Editing a minibinder against a KOW domain-containing protein

The starting design is a 93-residue minibinder set against a KOW domain-containing protein from Eubacteriales, whose sequence here may cover just one domain.

Target sequence: MSESKKTGSFLQRNERQFEVGDRVVTCNQTIGTVVRVDCDNNGVFIVVRLDVLPREFAYDPCDLKLI

Starting binder sequence: PSLYEQFLELLIKVKISFTLIVDVDGEEYELDIDLRGVNEDNAEDTADRLIELLRSMADLSKLEALEVLLTAVRKALRRKKVRKRVFKAQANQ

This is the structural model for those sequences.
Amino acid sequence: MSESKKTGSFLQRNERQFEVGDRVVTCNQTIGTVVRVDCDNNGVFIVVRLDVLPREFAYDPCDLKLI
Amino acid sequence: PSLYEQFLELLIKVKISFTLIVDVDGEEYELDIDLRGVNEDNAEDTADRLIELLRSMADLSKLEALEVLLTAVRKALRRKKVRKRVFKAQANQ
């Protein structure tokens, strides 16, 4: 425990999973484009505009895959 | 398969109860959803009633309601309380 991560740096190899403009498929097999990545008290969420719907939907990263 | 077909299949298989919070442009709607009595005989009626409830309550189209509901049930397999946010399309972006 002599080298704890007190600086708050906890690196994961996939820190940037989604970026604006990415094409994605959802857990419902719908296709869309990432319009922003945001966060709140519950963590990161990915806002996607689906190809067939006029609204934007928030998804957890685990519910999306890059195309 | 279509969102409706996916939803029907899921309703028949899952035996869960959960709370859904739908946030549409900052307006929150809370539903207690109990699917433990759903079977092949009542699945279509159950789906139609849930869709209509969201359509009327949150002013969503049928497809929007389906996207919300299907995502919510899939998330509910992992947790008892589920939140789904929906936003207006960005104007002039």
């Amino acid at each position: 425990m002599s080298e704890s991560k007190k600086t708050g740096s906890f690196l994961q190899r996939n820190e940037r999973q989604f970026e604006v403009g990415d094409r994605v498929v959802t857990c419902n097999q719908t296709i869309g484009t990432v319009v922003r990545v945001d966060c709140d008290n519950n963590g990161v969420f990915i806002v996607v505009r689906l190809d067939v719907l006029p609204r934007e939907f928030a998804y957890d990263p685990c519910d999306l895959k890059l195309i | 398969p279509s969102l409706y077909e996916q939803f029907l299949e899921l309703l028949i298989k899952v035996k869960i109860s959960f709370t859904l919070i739908v946030d549409v442009d900052g307006e929150e709607y809370e539903l207690d959803i109990d699917l433990r009595g759903v079977n092949e005989d009542n699945a279509e009626d159950t789906a139609d009633r849930l869709i209509e409830l969201l359509r009327s309550m949150a002013d969503l189209s049928k497809l929007e309601a389906l996207e919300v509901l299907l995502t919510a049930v899939r998330k509910a397999l992992r947790r008892k309380k589920v939140r789904k946010r929906v936003f207006k399309a960005q104007a002039n972006q």

The binder's third helix lies across target Asn28, Phe57 and Asp60, and its third strand pairs with the target backbone at Glu56 and Ala58. Its first helix reaches target Asn28 and Thr30. All structures and changes in binding described here are computed, and none has been checked by measurement. Every edit is in the binder, and each mutant is compared with the parent sequence, the best design up to that point.

Problem: What happens with p.Thr71Arg and p.Arg78Gln in the third helix, plus p.Arg79Leu just beyond it?

Solution: The mutant ranks far worse, and no reliable complex is modelled. In the parent, binder Thr71 hydrogen-bonds to target Asn28, while Arg78 and Arg79 form salt bridges with target Asp63 and Asp60. Crowding at 71 or lost charge pairing could be responsible.

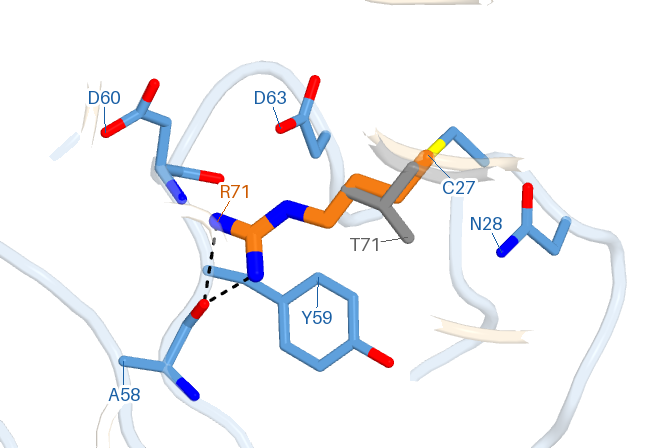
The site of p.Thr71Arg near target Asn28, Tyr59 and Asp60, with the old side chain gray, the new one orange and target residues blue. Dashes in these pictures mark polar contacts in a single prediction; the discussion ignores those that don't recur across predictions.

Problem: How does the binder fare with p.Gln6Arg in the first helix, p.Glu44Val in the second and p.Ala89Pro in the tail?

Solution: It ranks about level, so the parent stays. Binder residue 6 trades its hydrogen bond to the target Asn28 backbone for one to Gln29. Pro89 keeps alanine's contact with target Pro54 and adds Arg55, while residue 44 makes no lasting contact.

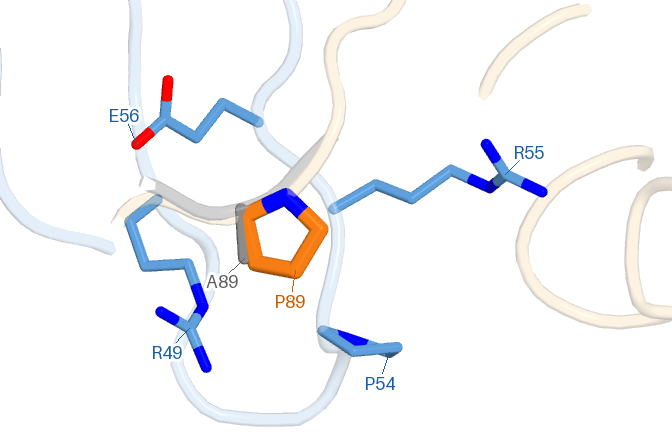
The p.Ala89Pro edit beside target Pro54 and Arg55.

Problem: What does p.Ala89Pro do alone?

Solution: It gives a predicted gain and enters the parent sequence. The proline ring rests against target Pro54 and Arg55, where alanine met only Pro54, and may also stiffen the tail after the paired strand. The accompanying edits in the previous mutant probably cancelled this benefit.

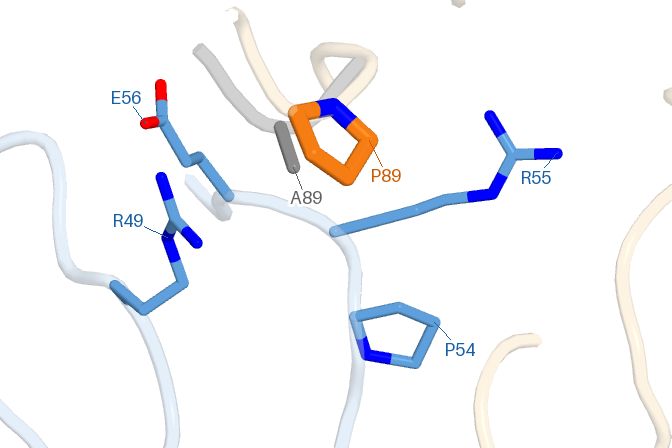
Binder position 89 with p.Ala89Pro, among target Arg49, Pro54, Arg55 and Glu56.

Problem: What follows from p.Leu70Gly in the third helix?

Solution: Predicted binding is essentially unchanged, and the edit is not kept. Leucine lies against target Asn28, which glycine only grazes. Binder Gln6 and Arg74 lose hydrogen bonds to the target backbone, but a new salt bridge from Lys75 to target Asp63 may help compensate.

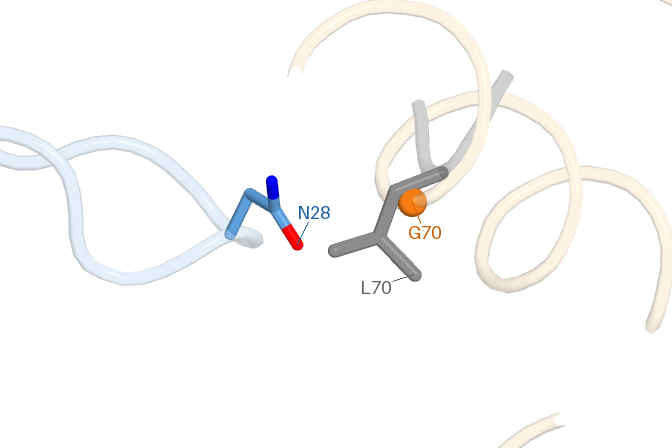
The p.Leu70Gly edit next to target Asn28.

Problem: How do the aromatic edits p.Gln6Phe, p.Leu70Phe and p.Lys75Tyr perform together?

Solution: They bring a large predicted loss, with no trustworthy placement of the binder. Binder Gln6 and Leu70 both meet target Asn28 in the parent, and rings may be too bulky there. Tyrosine also cannot reproduce the salt bridge from Lys75 to target Asp60. The effects cannot be separated.

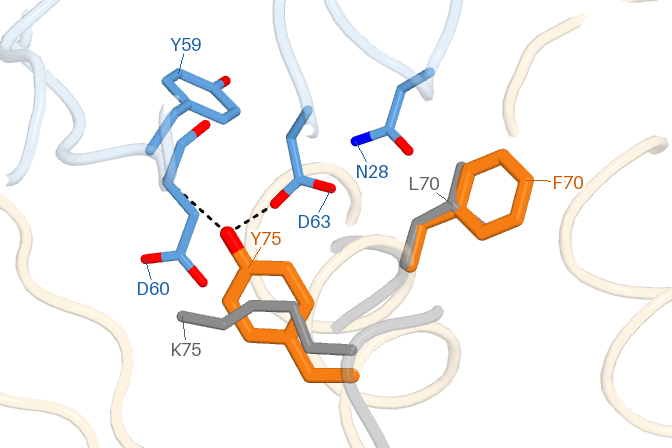
The p.Lys75Tyr and p.Leu70Phe edits with target Asn28, Tyr59, Asp60 and Asp63.

Problem: What is the effect of p.Arg74His in the third helix?

Solution: The mutant is a poorer predicted binder. Arginine hydrogen-bonds to target Asn28 and the backbone of Cys27. Histidine still lies against Cys27 but makes neither bond, probably because its ring lacks arginine's reach.

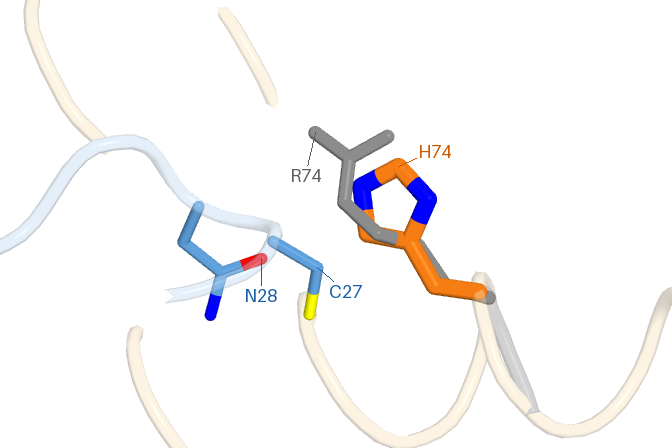
The p.Arg74His edit facing target Cys27 and Asn28.

Problem: How do p.Pro1Asp and p.Gln6Ser near the amino terminus fare with p.Arg83His in the third strand?

Solution: The combination ranks much worse. Binder Ser6 loses glutamine's bond to the target Asn28 backbone, and Asp1 gives up proline's faint touch on target Gln29. Residue 83 still only brushes target Asn42, while Lys84 leaves target Phe57. Serine may be too short, but these modest changes do not fully explain the size of the drop.

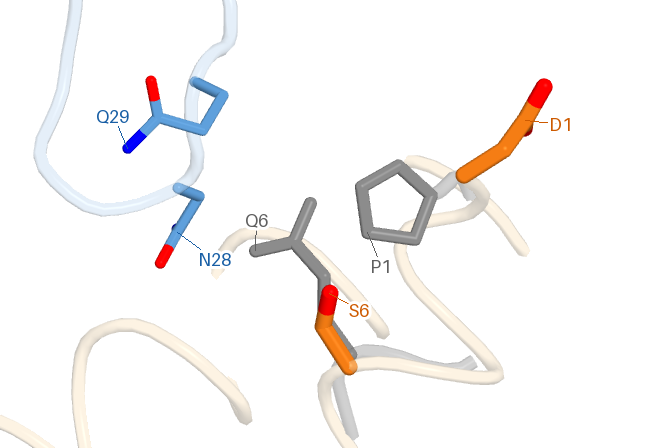
The p.Gln6Ser and p.Pro1Asp edits near target Asn28 and Gln29.

Problem: What comes of p.Arg74Gln?

Solution: A predicted loss results. Glutamine keeps the hydrogen bond to target Asn28 and the contact with Cys27, but misses the Cys27 backbone. Binder Arg78 also loses a salt bridge to target Asp60. Both replacements at 74 thus suggest that arginine's length and charged tip matter.

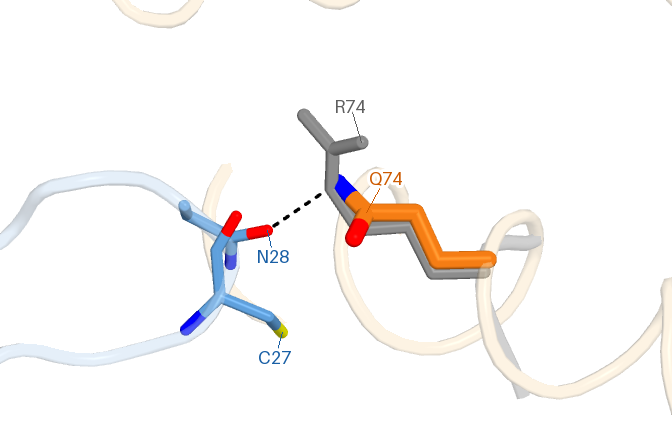
The p.Arg74Gln edit alongside target Cys27 and Asn28.

Problem: What happens with p.Leu63Glu in the third helix, p.Phe87Tyr in the third strand and p.Gln90Gly in the tail?

Solution: This is a better predicted binder, and all three edits are carried forward. Binder Tyr87 retains phenylalanine's packing against target Val47 and Glu56 and its backbone pairing with Glu56. Glu63 has less contact with target Leu53 than leucine had, and Gly90 skims target Pro54 and Glu56 as well as Arg49. The contacts offer no clear reason for the gain.

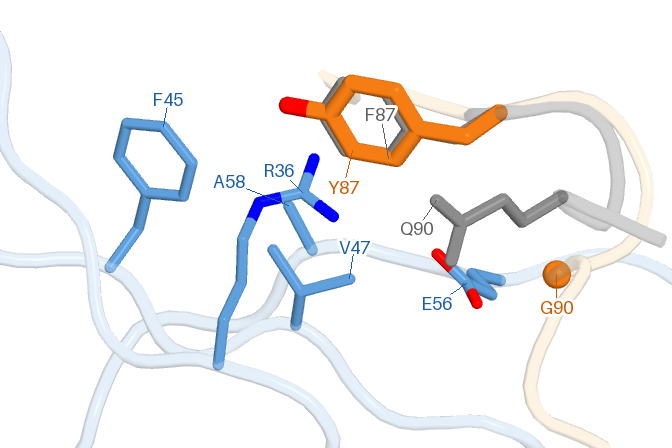
The p.Phe87Tyr and p.Gln90Gly edits, shown with target Arg36, Phe45, Val47 and Glu56.

Problem: Where do p.Glu63Ile, p.Glu67Tyr and p.Tyr87Glu leave the design?

Solution: It ranks far worse, without a dependable bound model. Binder Glu67 normally hydrogen-bonds to target Asn28, Thr30 and Tyr59 while lying against Leu50 and Phe57, and tyrosine may not fit that space. Glu87 also replaces a ring with a negative charge beside target Glu56, whereas residue 63 had little contact to lose.

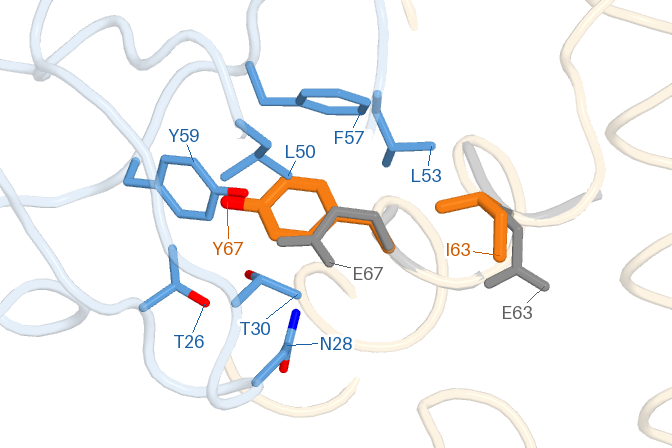
The p.Glu67Tyr and p.Glu63Ile edits, overlaid on the parent's pose, with target Asn28, Thr30, Leu53 and Tyr59.

Problem: How does p.Asp45Glu in the second helix combine with p.Leu70Ala and p.Tyr87Phe?

Solution: The ranking hardly moves, and the parent is retained. Binder Phe87 makes the same contacts as tyrosine, suggesting that the hydroxyl is dispensable. Ala70 largely withdraws from target Asn28, though binder Leu3 and Glu67 gain contacts there. Residue 45 stays off the interface.

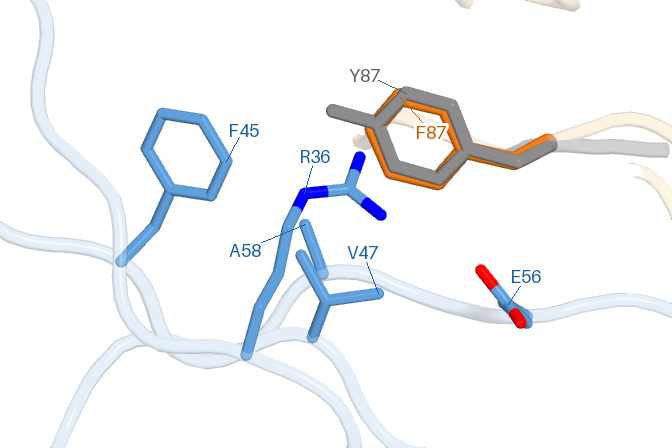
The p.Tyr87Phe edit near target Phe45, Val47 and Glu56.

Problem: What do p.Glu67Gly, p.Lys75Ala and the third-strand edit p.Lys84Arg produce?

Solution: The predicted loss is large, and the binder finds no convincing position. Glycine removes the side chain that bonds to target Asn28, Thr30 and Tyr59, and alanine removes the charge paired with target Asp60. These seem likelier causes than the conservative swap at binder 84, beside target Phe57 and Ala58.

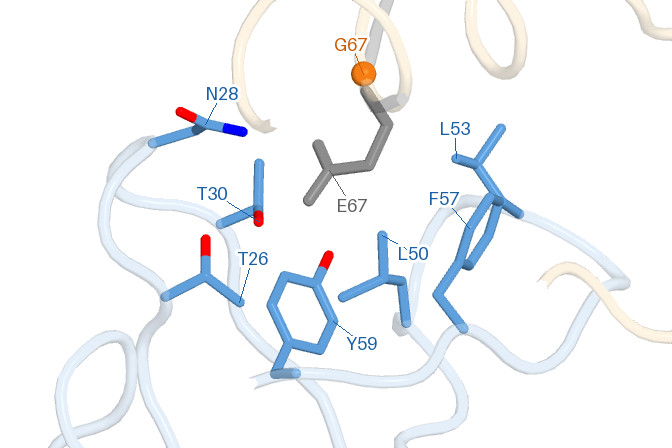
The p.Glu67Gly edit among target Asn28, Thr30, Phe57 and Tyr59.

Problem: What is the result of p.Asp59Gly in the loop before the third helix, p.Lys84Met, and p.Lys88Arg in the tail?

Solution: The mutant ranks better and becomes the parent sequence. Binder Gly59 keeps the backbone hydrogen bond to target Arg55, which needs no side chain. Met84 gives up lysine's contact with target Phe57 and bond to Ala58, and Arg88 remains peripheral. Binder Glu67 gains packing against target Thr30, but the contacts do not trace the improvement to any one edit.

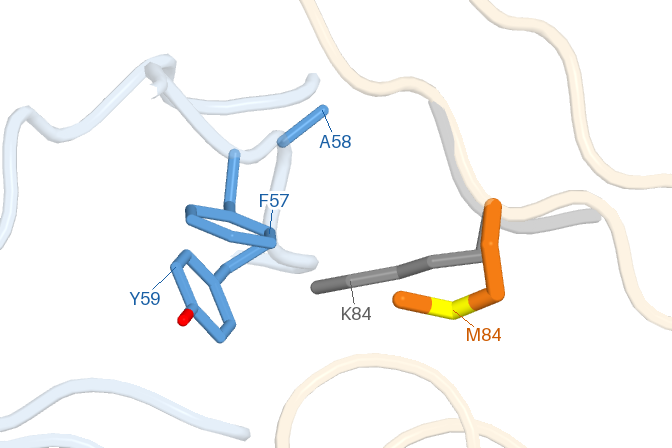
The p.Lys84Met edit beside target Phe57, Ala58 and Tyr59.

Problem: How does p.Leu70Gly behave in this parent sequence?

Solution: Here it ranks worse. Packing against target Asn28 again fades and binder Gln6 loses its bond to that residue, although Lys75 gains target Asp63. Leucine may help hold Gln6 in place, but these changes also accompanied the earlier neutral result, so they do not explain the difference.

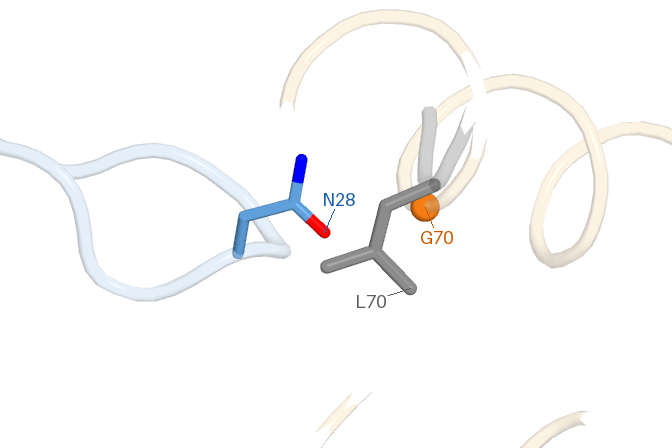
Binder position 70 with p.Leu70Gly, beside target Asn28.

Problem: What if p.Leu70Gly comes with p.Asp32Ser in the second strand and p.Leu77Arg in the third helix?

Solution: The set yields a predicted loss. Binder residues 32 and 77 have no lasting target contact before or after. Gly70 scarcely reaches target Asn28, and both Gln6 and Thr71 lose their hydrogen bonds to it, consistent with the glycine loosening this site.

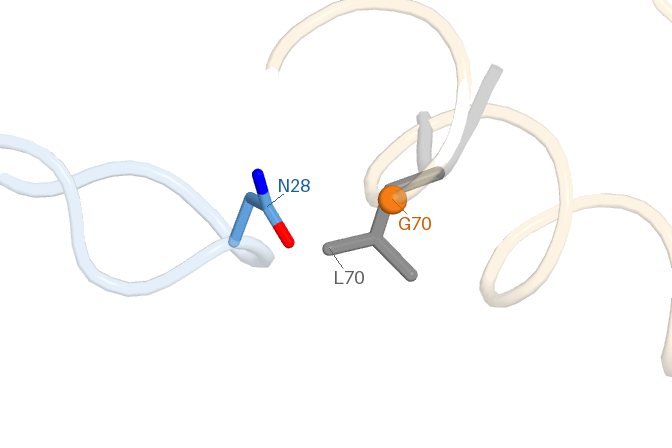
Target Asn28 and the neighboring p.Leu70Gly edit.

Problem: How do p.Glu67Gln, p.Arg78Lys and p.Arg88Lys compare with the parent?

Solution: They make a much poorer predicted binder. Binder Gln67 still bonds to target Asn28 and Thr30 but no longer to Tyr59. Lys78 loses arginine's salt bridges to target Asp60 and Asp63, while residue 88 still just brushes target Arg55. The carboxylate at 67, the broad arginine tip at 78, or both may be needed.

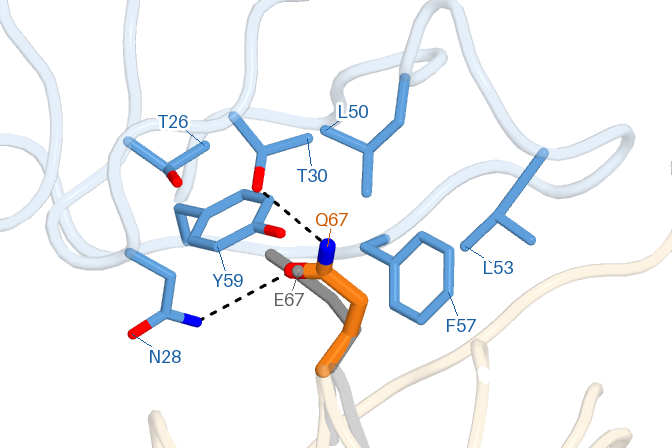
The p.Glu67Gln edit with target Asn28, Thr30 and Tyr59.

Problem: What happens when p.Lys13Arg in the first helix joins p.Asp45Glu and p.Leu70Gly?

Solution: This mutant ranks worse than the parent. Binder residues 13 and 45 remain clear of the target. Gly70 loses most of leucine's contact with target Asn28, and Gln6 again loses its hydrogen bond. The drop resembles that of the glycine alone in this parent.

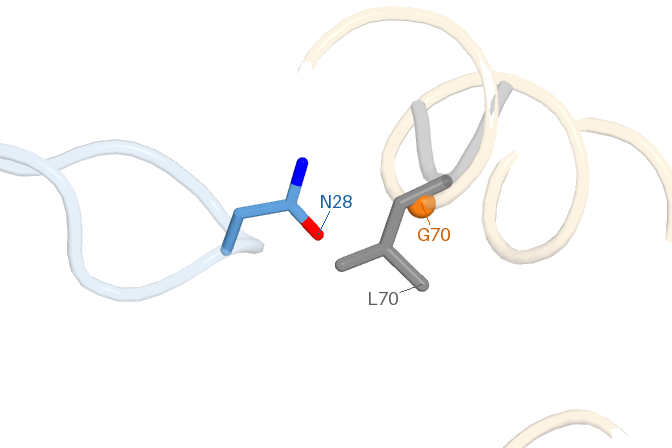
The p.Leu70Gly edit shown against target Asn28.

Problem: How does the design respond to p.Glu63Asp, p.Glu67Phe and the terminal edit p.Gln93Glu?

Solution: Predicted binding falls sharply, and no credible complex emerges. Binder residues 63 and 93 have little or no target contact in the parent, so suspicion falls on Phe67. Its ring might suit target Leu50 and Phe57, but cannot hydrogen-bond to Asn28, Thr30 or Tyr59.

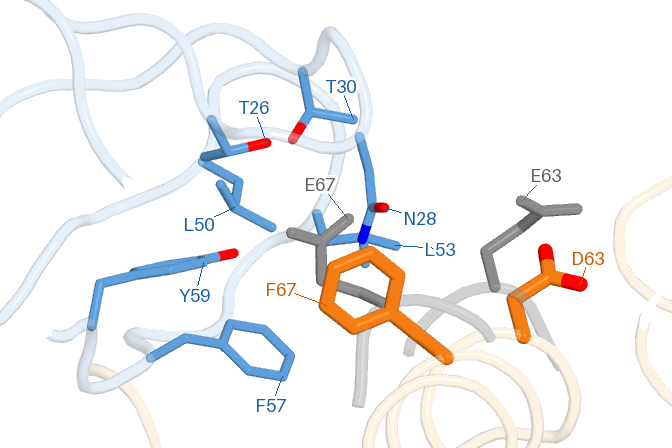
The p.Glu67Phe and p.Glu63Asp edits near target Thr30, Leu50, Leu53 and Phe57.

Problem: What is the outcome of p.Pro1Ile with the third-helix edits p.Glu64Lys and p.Glu67Trp?

Solution: The mutant ranks far worse, and its placement is unreliable. Lysine turns the salt bridge between binder Glu64 and target Arg55 into a likely repulsion, and tryptophan puts a bulky ring into Glu67's polar network. Either could account for the loss, whereas Pro1 has no lasting contact in the parent.

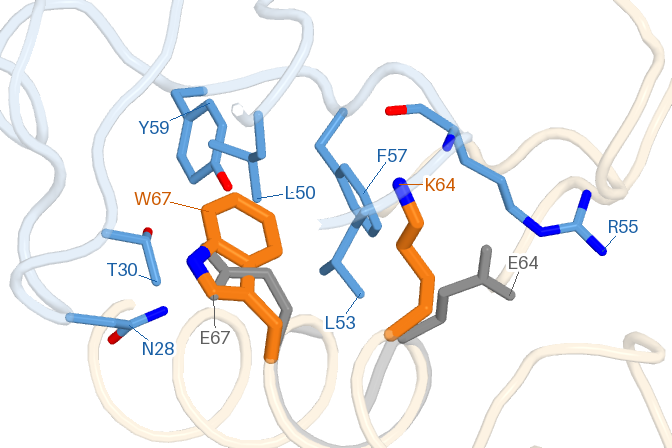
The p.Glu67Trp and p.Glu64Lys edits, superimposed on the parent's pose, with target Asn28, Arg55, Phe57 and Tyr59.

The best design overall carries p.Asp59Gly, p.Leu63Glu, p.Lys84Met, p.Phe87Tyr, p.Lys88Arg, p.Ala89Pro and p.Gln90Gly. It ranks far better than the start, and its interface is predicted with confidence.

Final binder sequence: PSLYEQFLELLIKVKISFTLIVDVDGEEYELDIDLRGVNEDNAEDTADRLIELLRSMAGLSKEEALEVLLTAVRKALRRKKVRMRVYRPGANQ

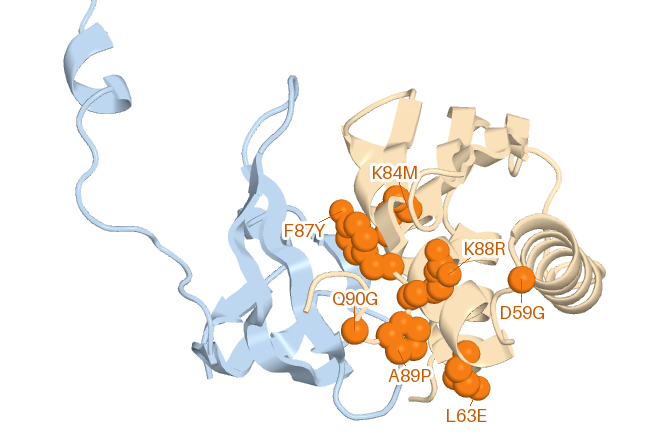
The whole final complex, with the target pale blue, the binder pale orange and side chains that differ from the start as orange spheres.

The predictions favor a polar network around target Asn28, built from binder Gln6, Glu67, Thr71 and Arg74, with Leu70 packed alongside. Every mutant that replaces Glu67 ranks far worse, although each carries other edits too. Arginine at 74 outranks histidine and glutamine in single edits. Complementary charges also appear important: binder Lys75, Arg78 and Arg79 face the target's acidic Asp60 and Asp63 patch, Glu64 pairs with target Arg55, and Arg85 with target Asp40.

Along the strand, the models favor keeping the backbone pairing to target Glu56 and Ala58, with phenylalanine or tyrosine at binder 87 against target Val47. Binder Val68 and Val86 supply small nonpolar side chains against target Phe57. Proline at 89, against target Pro54 and Arg55, is the only edit shown to give a predicted gain by itself. The predictions argue against rings or glycine at 67, glycine at 70 in the improved design, shorter side chains at 74, and removing or reversing the paired charges.